Substitutions in a nanobody against a HicB-like antitoxin protein

Target, a bacterial protein containing a HicB-like antitoxin domain: MHLTIEIEQEEDGRWLTEVPEIPGVMAYGKHREEAILKVQILTLRVLADKLEHGEVPFDVDTLFSVAAMGLN

Starting binder, a nanobody (VHH) of 118 residues: EVQLVESGGGLVQAGGSLRLSCAASGFTLRYSNMGWYRQAPGKQRVVVASIFTFGVTLYPDSVKGRFTISRDNAKNTVYLQMNSLKPEDTAVYYCAKRESMRSETYHWGQGTQVTVSS

Predicted complex (target, then binder):
Amino acid sequence: MHLTIEIEQEEDGRWLTEVPEIPGVMAYGKHREEAILKVQILTLRVLADKLEHGEVPFDVDTLFSVAAMGLN
Amino acid sequence: EVQLVESGGGLVQAGGSLRLSCAASGFTLRYSNMGWYRQAPGKQRVVVASIFTFGVTLYPDSVKGRFTISRDNAKNTVYLQMNSLKPEDTAVYYCAKRESMRSETYHWGQGTQVTVSS
């Protein structure tokens, strides 16, 4: 799973970030670094919330491997 | 498909209150960035309230403290509570879903007229 952060500065000086692969994931920050951090946190929160509600986001299965503790 | 239907507009005297509703369909409101916009005759459409995922809200100074955006995810409805209305609040009010940070990726409702008489 590869996620993109898009960023731009609005006319009032605020920074807006978005992860376009996950609709609705946008955040404002006073500075670039703050906006990037906020959108990263929001991404993780949205993914967690979707999993809890049974709305499996595309490609989530590629993030994990299930490793059973082996018995020979 | 995304559909947004505004209601609750009308004529109200200055100092009064009005509550607008936006019934949404075709998408999950919980993860959506929504807003209320207004357009007075001959003027640009401008934002008056925004609500983001997990309930973060933003208001321009012109309405801050007077307008409140909220949502009810169970009813798939966004609200705008407008208090202490002024004649300059007279406009068509639009509900919008913001798809991306690019300006042309909005879904708009048909609008509801709000008229504030002095």
């Amino acid at each position: 799973m590869h996620l993109t952060i898009e960023i731009e500065q609005e006319e009032d000086g605020r920074w807006l970030t978005e992860v376009p692969e996950i609709p609705g994931v946008m955040a404002y920050g006073k500075h670039r670094e703050e906006a990037i951090l906020k959108v990263q946190i929001l991404t993780l929160r949205v993914l967690a919330d979707k999993l809890e509600h049974g709305e499996v986001p595309f490609d989530v299965d590629t993030l994990f491997s299930v490793a059973a503790m082996g018995l020979n | 498909e995304v559909q947004l239907v505004e209601s609750g507009g009308g004529l109200v005297q200055a100092g009064g209150s009005l509550r607008l509703s936006c019934a949404a369909s075709g998408f999950t409101l919980r993860y959506s960035n929504m807003g209320w916009y207004r357009q007075a005759p001959g003027k640009q459409r401008v934002v008056v309230a925004s609500i983001f995922t997990f309930g973060v809200t933003l208001y321009p100074d012109s309405v801050k403290g007077r307008f409140t955006i909220s949502r009810d995810n169970a009813k798939n409805t966004v609200y705008l509570q407008m208090n202490s209305l002024k004649p300059e609040d007279t406009a068509v009010y639009y509900c919008a879903k913001r798809e991306s940070m690019r300006s042309e990726t909005y879904h708009w409702g048909q609008g509801t007229q709000v008229t504030v008489s002095s």

The site spanned a helical patch of the target, including Leu42, Val46 and Asp49, a loop around Gly24, and strands bearing Leu16, Met26, Tyr28 and several glutamates. In the starting model, the binder's CDR1 lay against the helix and loop, CDR2 reached from the helix to target Tyr28, and CDR3 met the strands. Numbering is sequential along each chain and follows no antibody scheme. All structures and effects on binding were computed, and none was tested experimentally.

In trial 1, Y31L, T53A and R102L together were predicted to reduce affinity greatly compared with the starting design. Binder Tyr31 had hydrogen-bonded to target Asp49 and binder Thr53 to the backbone of target Gly24, while binder Arg102 only grazed target Glu6. The new side chains could not make such hydrogen bonds, but the variant had no reliable pose from which to identify the cause.

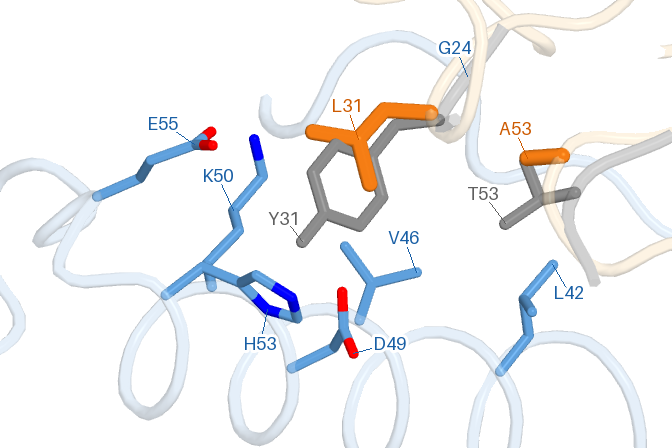
Y31L and T53A laid onto the earlier pose, with old side chains gray, new ones orange and target residues, including Gly24, Leu42 and Asp49, blue. Here and below, any dashes link polar atoms that lie close in one sampled model; the text goes by what most predictions agree on, which may be fewer bonds.

As for L58F, M101L and R102L in trial 2, the binder ended up with far worse predicted binding. Binder Leu58 had rested on target Tyr28, and binder Met101 had lain across target Glu6, Ile7, Leu16 and Glu18. The variant could not be placed with confidence, so the fate of those contacts was unknown.

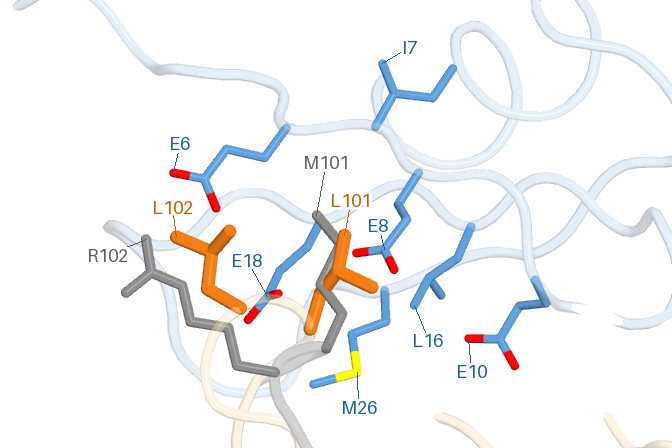
M101L and R102L near target Glu6, Leu16 and Glu18.

The binder with N33D, L58I and S100Y, in trial 3, was a far weaker predicted hit than the running best. Binder Asn33 had hydrogen-bonded to the backbone of target Gly24, and binder Ser100 had brushed target Glu18 and Met26. Added charge or bulk may have fitted poorly there, though no dependable pose emerged to show it.

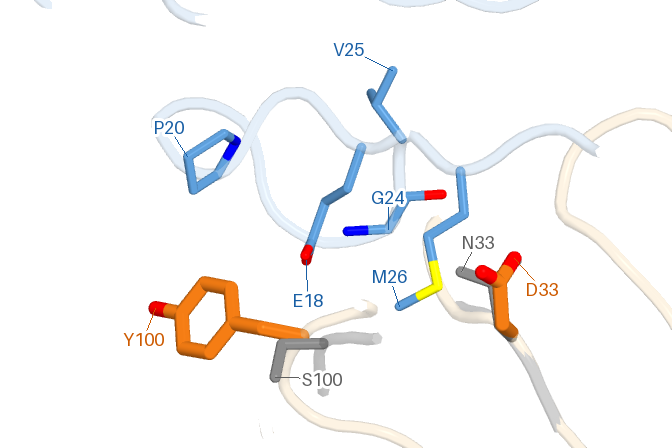
S100Y and N33D laid onto the earlier pose, near target Glu18, Gly24 and Met26.

In trial 4, the Y31L variant seemed, by prediction, to bind more strongly than the running best. The leucine kept the tyrosine's contacts with target Val46 and Lys50 but gave up the hydrogen bond to Asp49. Elsewhere, binder Asn33 reached target Met26, and binder Arg98 hydrogen-bonded to target Tyr28. A compact nonpolar side chain apparently suited this helix face. Y31L was carried forward.

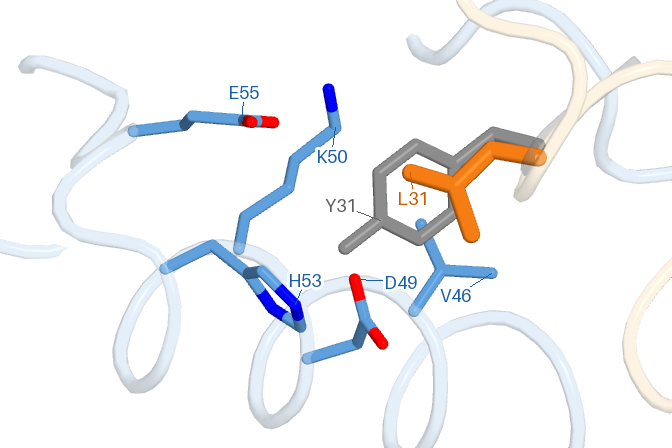
Y31L beside target Val46, Asp49 and Lys50.

Trial 5 set V56S against the running best, and the computed outcome was strongly negative for binding. Binder Val56 had made no consistent contact with the target, and the serine variant found no trustworthy pose. The contacts did not explain the loss.

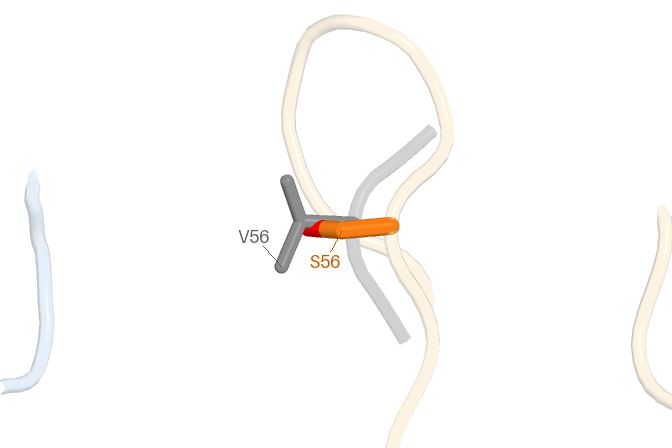
V56S, with no target residue close enough to be drawn.

In silico, the affinity of the N33A, V56S and E99L variant in trial 6 improved over the running best. Binder Glu99 had skimmed target Glu18 and Met26, whereas Leu99 sat against target Pro23 and made a backbone-to-backbone hydrogen bond with Gly24. Binder Ala33 lost the asparagine's bond to target Gly24 but stayed on Met26, and binder Ser56 met target Tyr28. The pose shifted: binder Arg30 left target Asp49, His53 and Glu55, binder Thr28 hydrogen-bonded to that aspartate, and binder Leu31 reached target Leu42.

Removing a carboxylate near the acidic strands may have helped, although no substitution could be credited separately. V56S, damaging alone, was at least tolerated in this company. All three were carried forward.

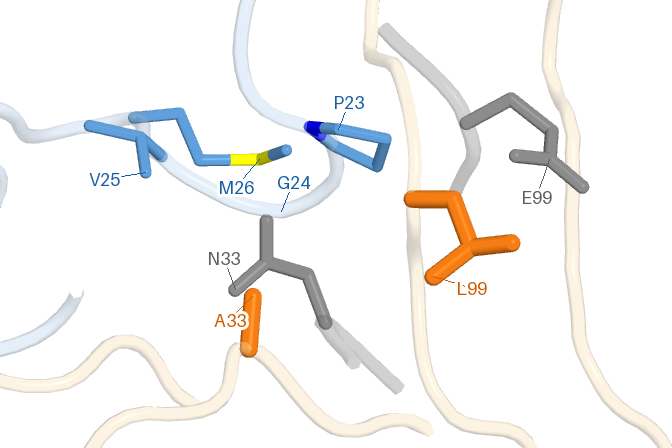
E99L and N33A beside target Pro23, Gly24 and Met26.

In trial 7, L58F, R102L and S103R were predicted to reduce affinity sharply compared with the running best. Binder Arg102 had by now formed a salt bridge with target Glu6. The new Arg103 took it over, while Leu102 spread across the target strands around Leu16. Binder Phe58 lost the leucine's contact with target Tyr28. The pose also moved, with binder Arg30 displacing Thr28 at target Asp49, so the new strand contacts may have come at the expense of the fit on the helix.

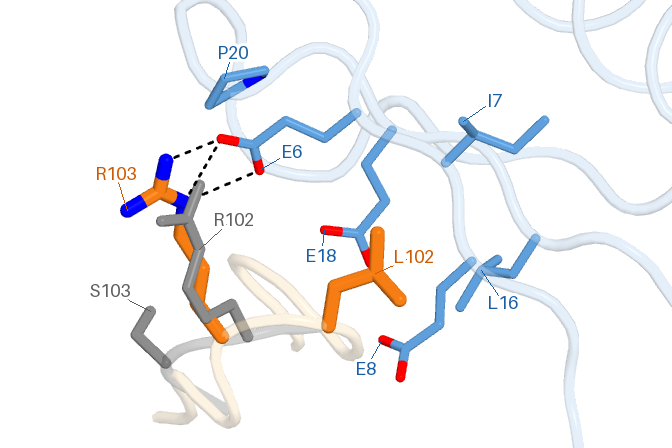
R102L and S103R near target Glu6, Glu8, Leu16 and Glu18.

As for T53R, F54R and L58I in trial 8, predicted binding ended up far worse. Binder Thr53 had touched target Leu42, and binder Phe54 had nestled among target Ala27, Lys38, Ile41 and Leu42. Adjacent arginines were probably ill suited to a largely nonpolar patch edged by lysine, but the variant's placement was too uncertain to confirm this.

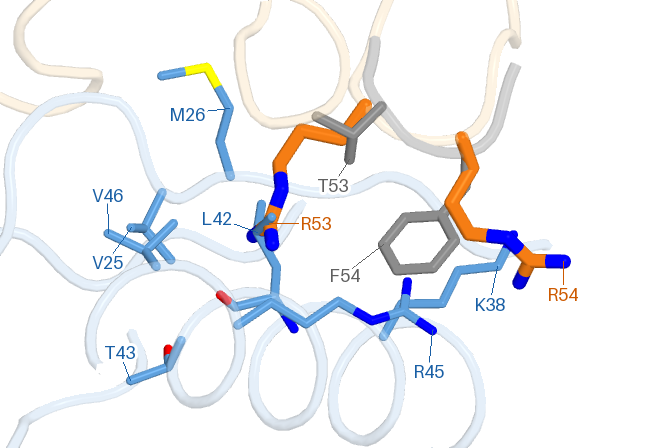
F54R and T53R laid onto the earlier pose, near target Lys38, Leu42 and Arg45.

The binder with L58F alone, in trial 9, was predicted to be a hit comparable to the running best. Binder Leu58 had lain against target Arg14 and Tyr28, while the phenylalanine only grazed Arg14. Packing at this position therefore appeared to matter little. The substitution was not kept in this trial.

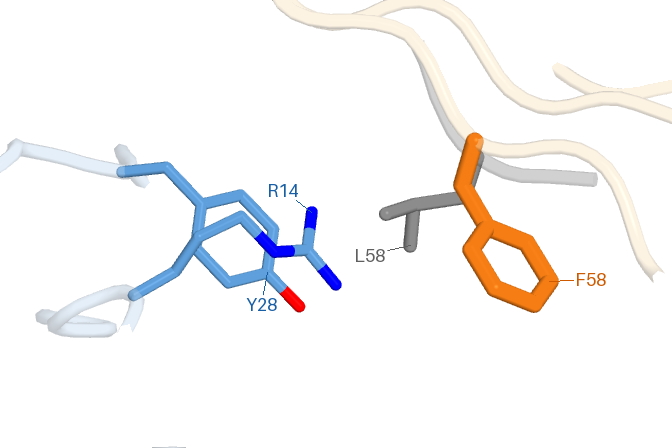
L58F beside target Arg14 and Tyr28.

In trial 10, the modeled F52D, M101L and R102L variant seemed to bind less strongly than the running best. Binder Phe52 had covered target Met26 and Tyr28, but the aspartate held no lasting contact. Both new leucines reached target Leu16, while the salt bridge from binder Arg102 to target Glu6 disappeared and binder Phe54 slipped off target Ala27 and Ile41. The added strand packing apparently did not repay these losses.

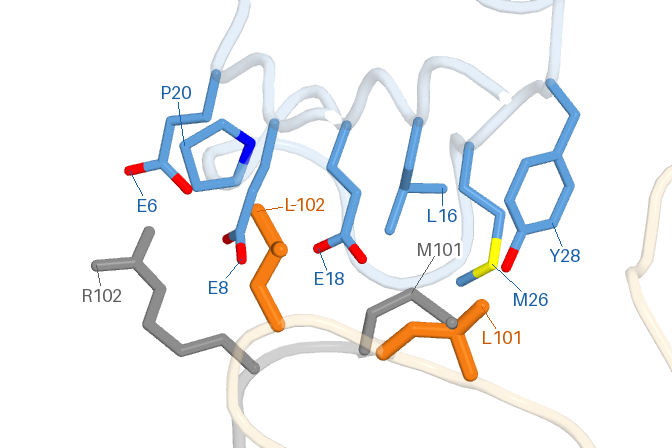
M101L and R102L near target Glu8, Leu16, Glu18 and Met26.

Trial 11 compared R102L alone with the running best, and the computed outcome was strongly negative for binding. The substitution removed the binder's salt bridge to target Glu6 and left no convincing pose. This isolated result suggested that a positive side chain here helped hold CDR3 on the acidic strands.

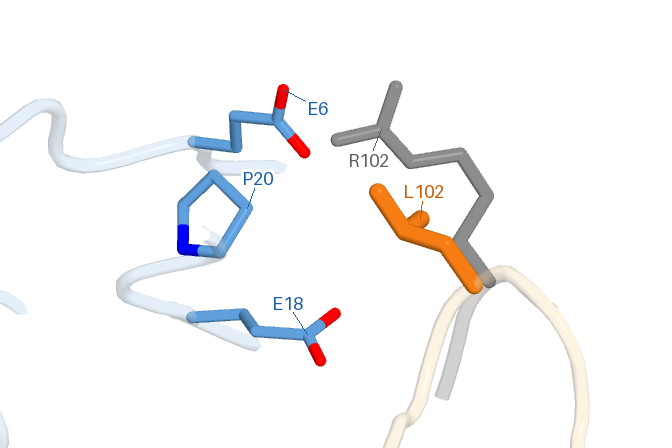
R102L laid onto the earlier pose, near target Glu6, Glu18 and Pro20.

In silico, the affinity of the T53Q, S56D and L99I variant in trial 12 declined relative to the running best. Binder Gln53 added a hydrogen bond to the backbone of target Gly24, and binder Asp56 a salt bridge to target Lys38. Binder Ile99 kept the backbone bond to target Gly24 but lost the leucine's contact with Pro23. Isoleucine branches closer to the backbone and may have fitted the loop less well, or the new polar contacts may not have repaid the cost of shedding water.

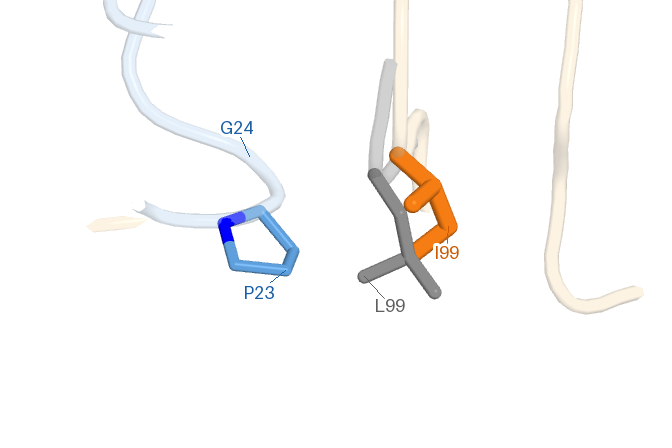
L99I beside target Pro23 and Gly24.

In trial 13, R98I was predicted to enhance affinity compared with the running best. Both side chains lay against target Met26, but isoleucine offered a wholly nonpolar partner, plausibly a better match for methionine. Nearby, binder Arg102 gained a salt bridge to target Glu8 and a backbone hydrogen bond to Glu18, while binder Met101 lost its packing against target Leu16 and Glu18. Some of the benefit may thus have been indirect. R98I was carried forward.

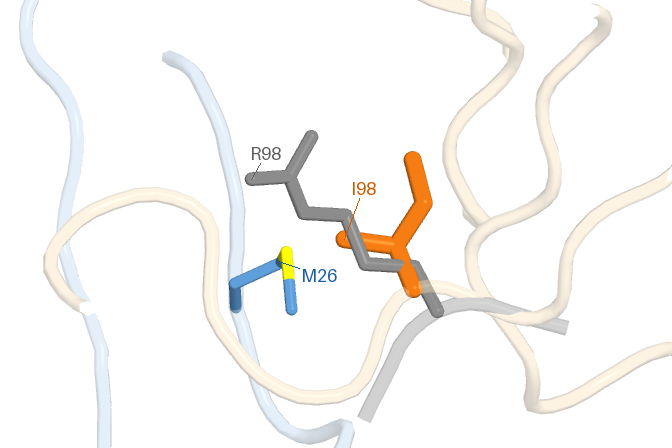
R98I beside target Met26.

As for F52D, M101A and R102L in trial 14, the binder ended up binding worse in the prediction. Binder Asp52 hydrogen-bonded to the backbone of target Tyr28 but lost the phenylalanine's contact with Met26, which binder Ala101 now touched. Binder Leu102 lay on target Glu8, Leu16 and Glu18 without the arginine's salt bridges to Glu6 and Glu8. Given trial 11, that lost charge was a likely contributor.

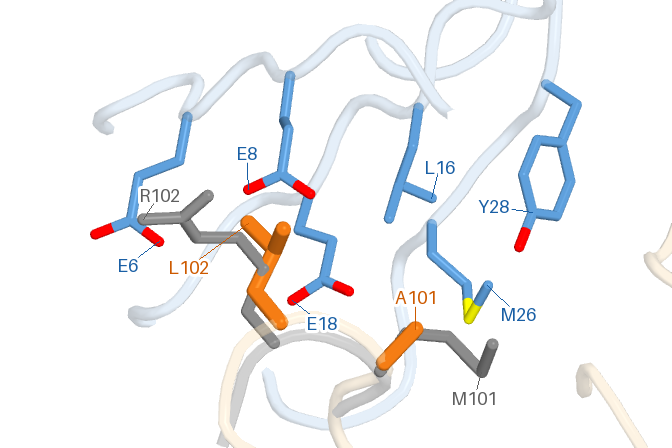
R102L and M101A near target Glu6, Glu8, Glu18 and Met26.

The binder with L58F, M101K and S103R, in trial 15, was a stronger predicted hit than the running best. Binder Met101 had offered only a backbone hydrogen bond to target Glu18. The lysine instead formed a salt bridge with target Glu10, lay along Leu16 and Met26, and hydrogen-bonded to Tyr28. Binder Arg103 paired with target Glu6 and Glu18, where the serine had made no stable contact, and binder Arg102 released that Glu18.

Binder Phe58 scarcely reached target Arg14 and had been neutral in trial 9, so the gain more probably came from the added positive charges facing the glutamates, though their shares could not be separated. All three substitutions were carried forward.

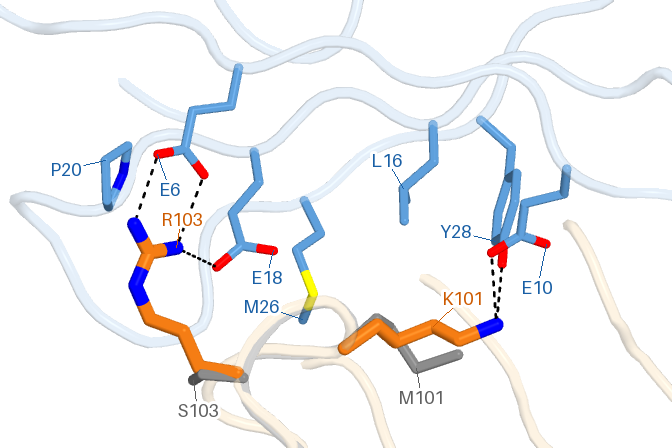
M101K and S103R near target Glu6, Glu10, Glu18 and Tyr28.

In trial 16, the modeled F54M, S56Q and R103H variant seemed to bind far less strongly than the running best. Binder Met54 retained only target Leu42 from the phenylalanine's patch, and binder Gln56 lost the serine's contact with target Tyr28. Binder His103 hydrogen-bonded to target Glu6 but lacked the arginine's salt bridges. Binder Arg30 also replaced Thr28 at target Asp49. With packing and charge pairing eroded together, no single cause stood out.

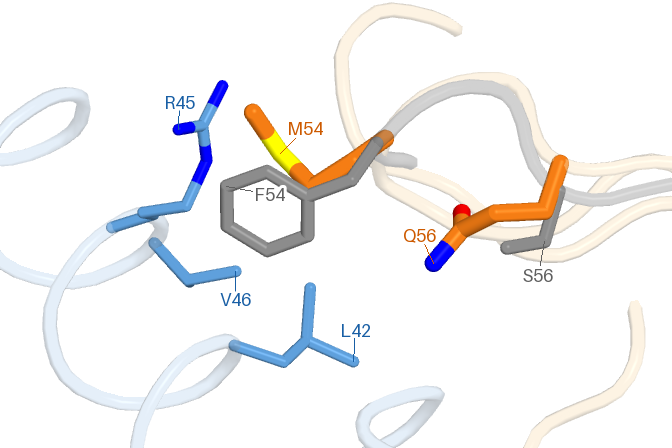
F54M and S56Q, with the old binder laid onto the new pose, near target Leu42, Arg45 and Val46.

Trial 17 set S100K against the running best, and the computed outcome was strongly negative for binding. Binder Ser100 had hydrogen-bonded to target Glu18, whereas the lysine lay against Pro20 and formed no salt bridge. At the helix, binder Thr28 left target Asp49, binder Leu31 left target Arg45, and binder Arg30 returned to target Asp49, His53 and Glu55. Lysine was probably too long to replace the serine's bond, despite its complementary charge.

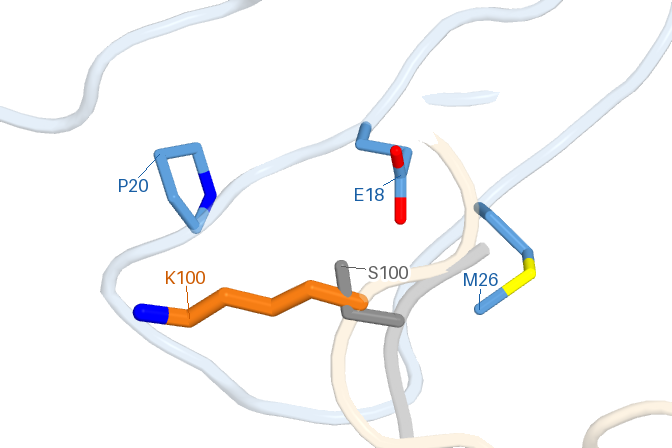
S100K near target Glu18, Pro20 and Met26.

In silico, the affinity of the F58Q, S100H and R103Q variant in trial 18 declined steeply relative to the running best. Binder Gln58 gained a hydrogen bond to target Arg14 and contact with Tyr28. Binder His100 hydrogen-bonded to target Glu6 in place of Glu18, and binder Gln103 made no persistent contact where arginine had bridged those glutamates. CDR1 rearranged as in trial 17. The new hydrogen bonds apparently could not offset the lost CDR3 interactions.

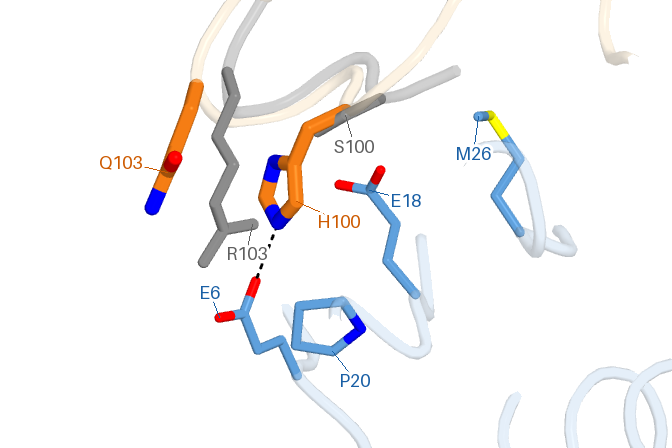
S100H and R103Q near target Glu6, Glu18 and Pro20.

The best design overall came from trial 15 and carried Y31L, N33A, V56S, L58F, R98I, E99L, M101K and S103R. It was predicted to bind far better than the start, with a confidently modeled interface.

Final sequence: EVQLVESGGGLVQAGGSLRLSCAASGFTLRLSAMGWYRQAPGKQRVVVASIFTFGSTFYPDSVKGRFTISRDNAKNTVYLQMNSLKPEDTAVYYCAKILSKRRETYHWGQGTQVTVSS

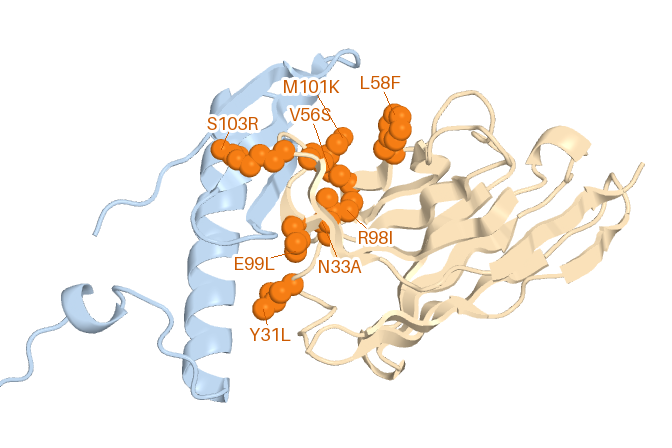
The whole final complex, with the target pale blue, the binder pale orange and side chains that differ from the start as orange spheres.

Against this target, the predictions favored well-placed positive charge on the acidic strands: binder Lys101 at target Glu10, binder Arg102 at target Glu6 and Glu8, and binder Arg103 at target Glu6 and Glu18, beside a small polar Ser100 in the binder. In the middle they favored nonpolar side chains, with binder Phe52 and Ile98 on target Met26 and binder Leu99 on target Pro23. On the helix they favored binder Leu31 and an aromatic Phe54 around target Leu42, with binder Thr28 hydrogen-bonded to target Asp49.

Binder position 58 accepted either leucine or phenylalanine. The predictions argued against leucine at binder position 102 and a long side chain at 100 and, from combined substitutions only, against replacing the aromatic rings at 52 and 54 or the arginine at 103. They favored keeping the helix packing and the strand salt bridges intact together over adding contacts at the expense of either.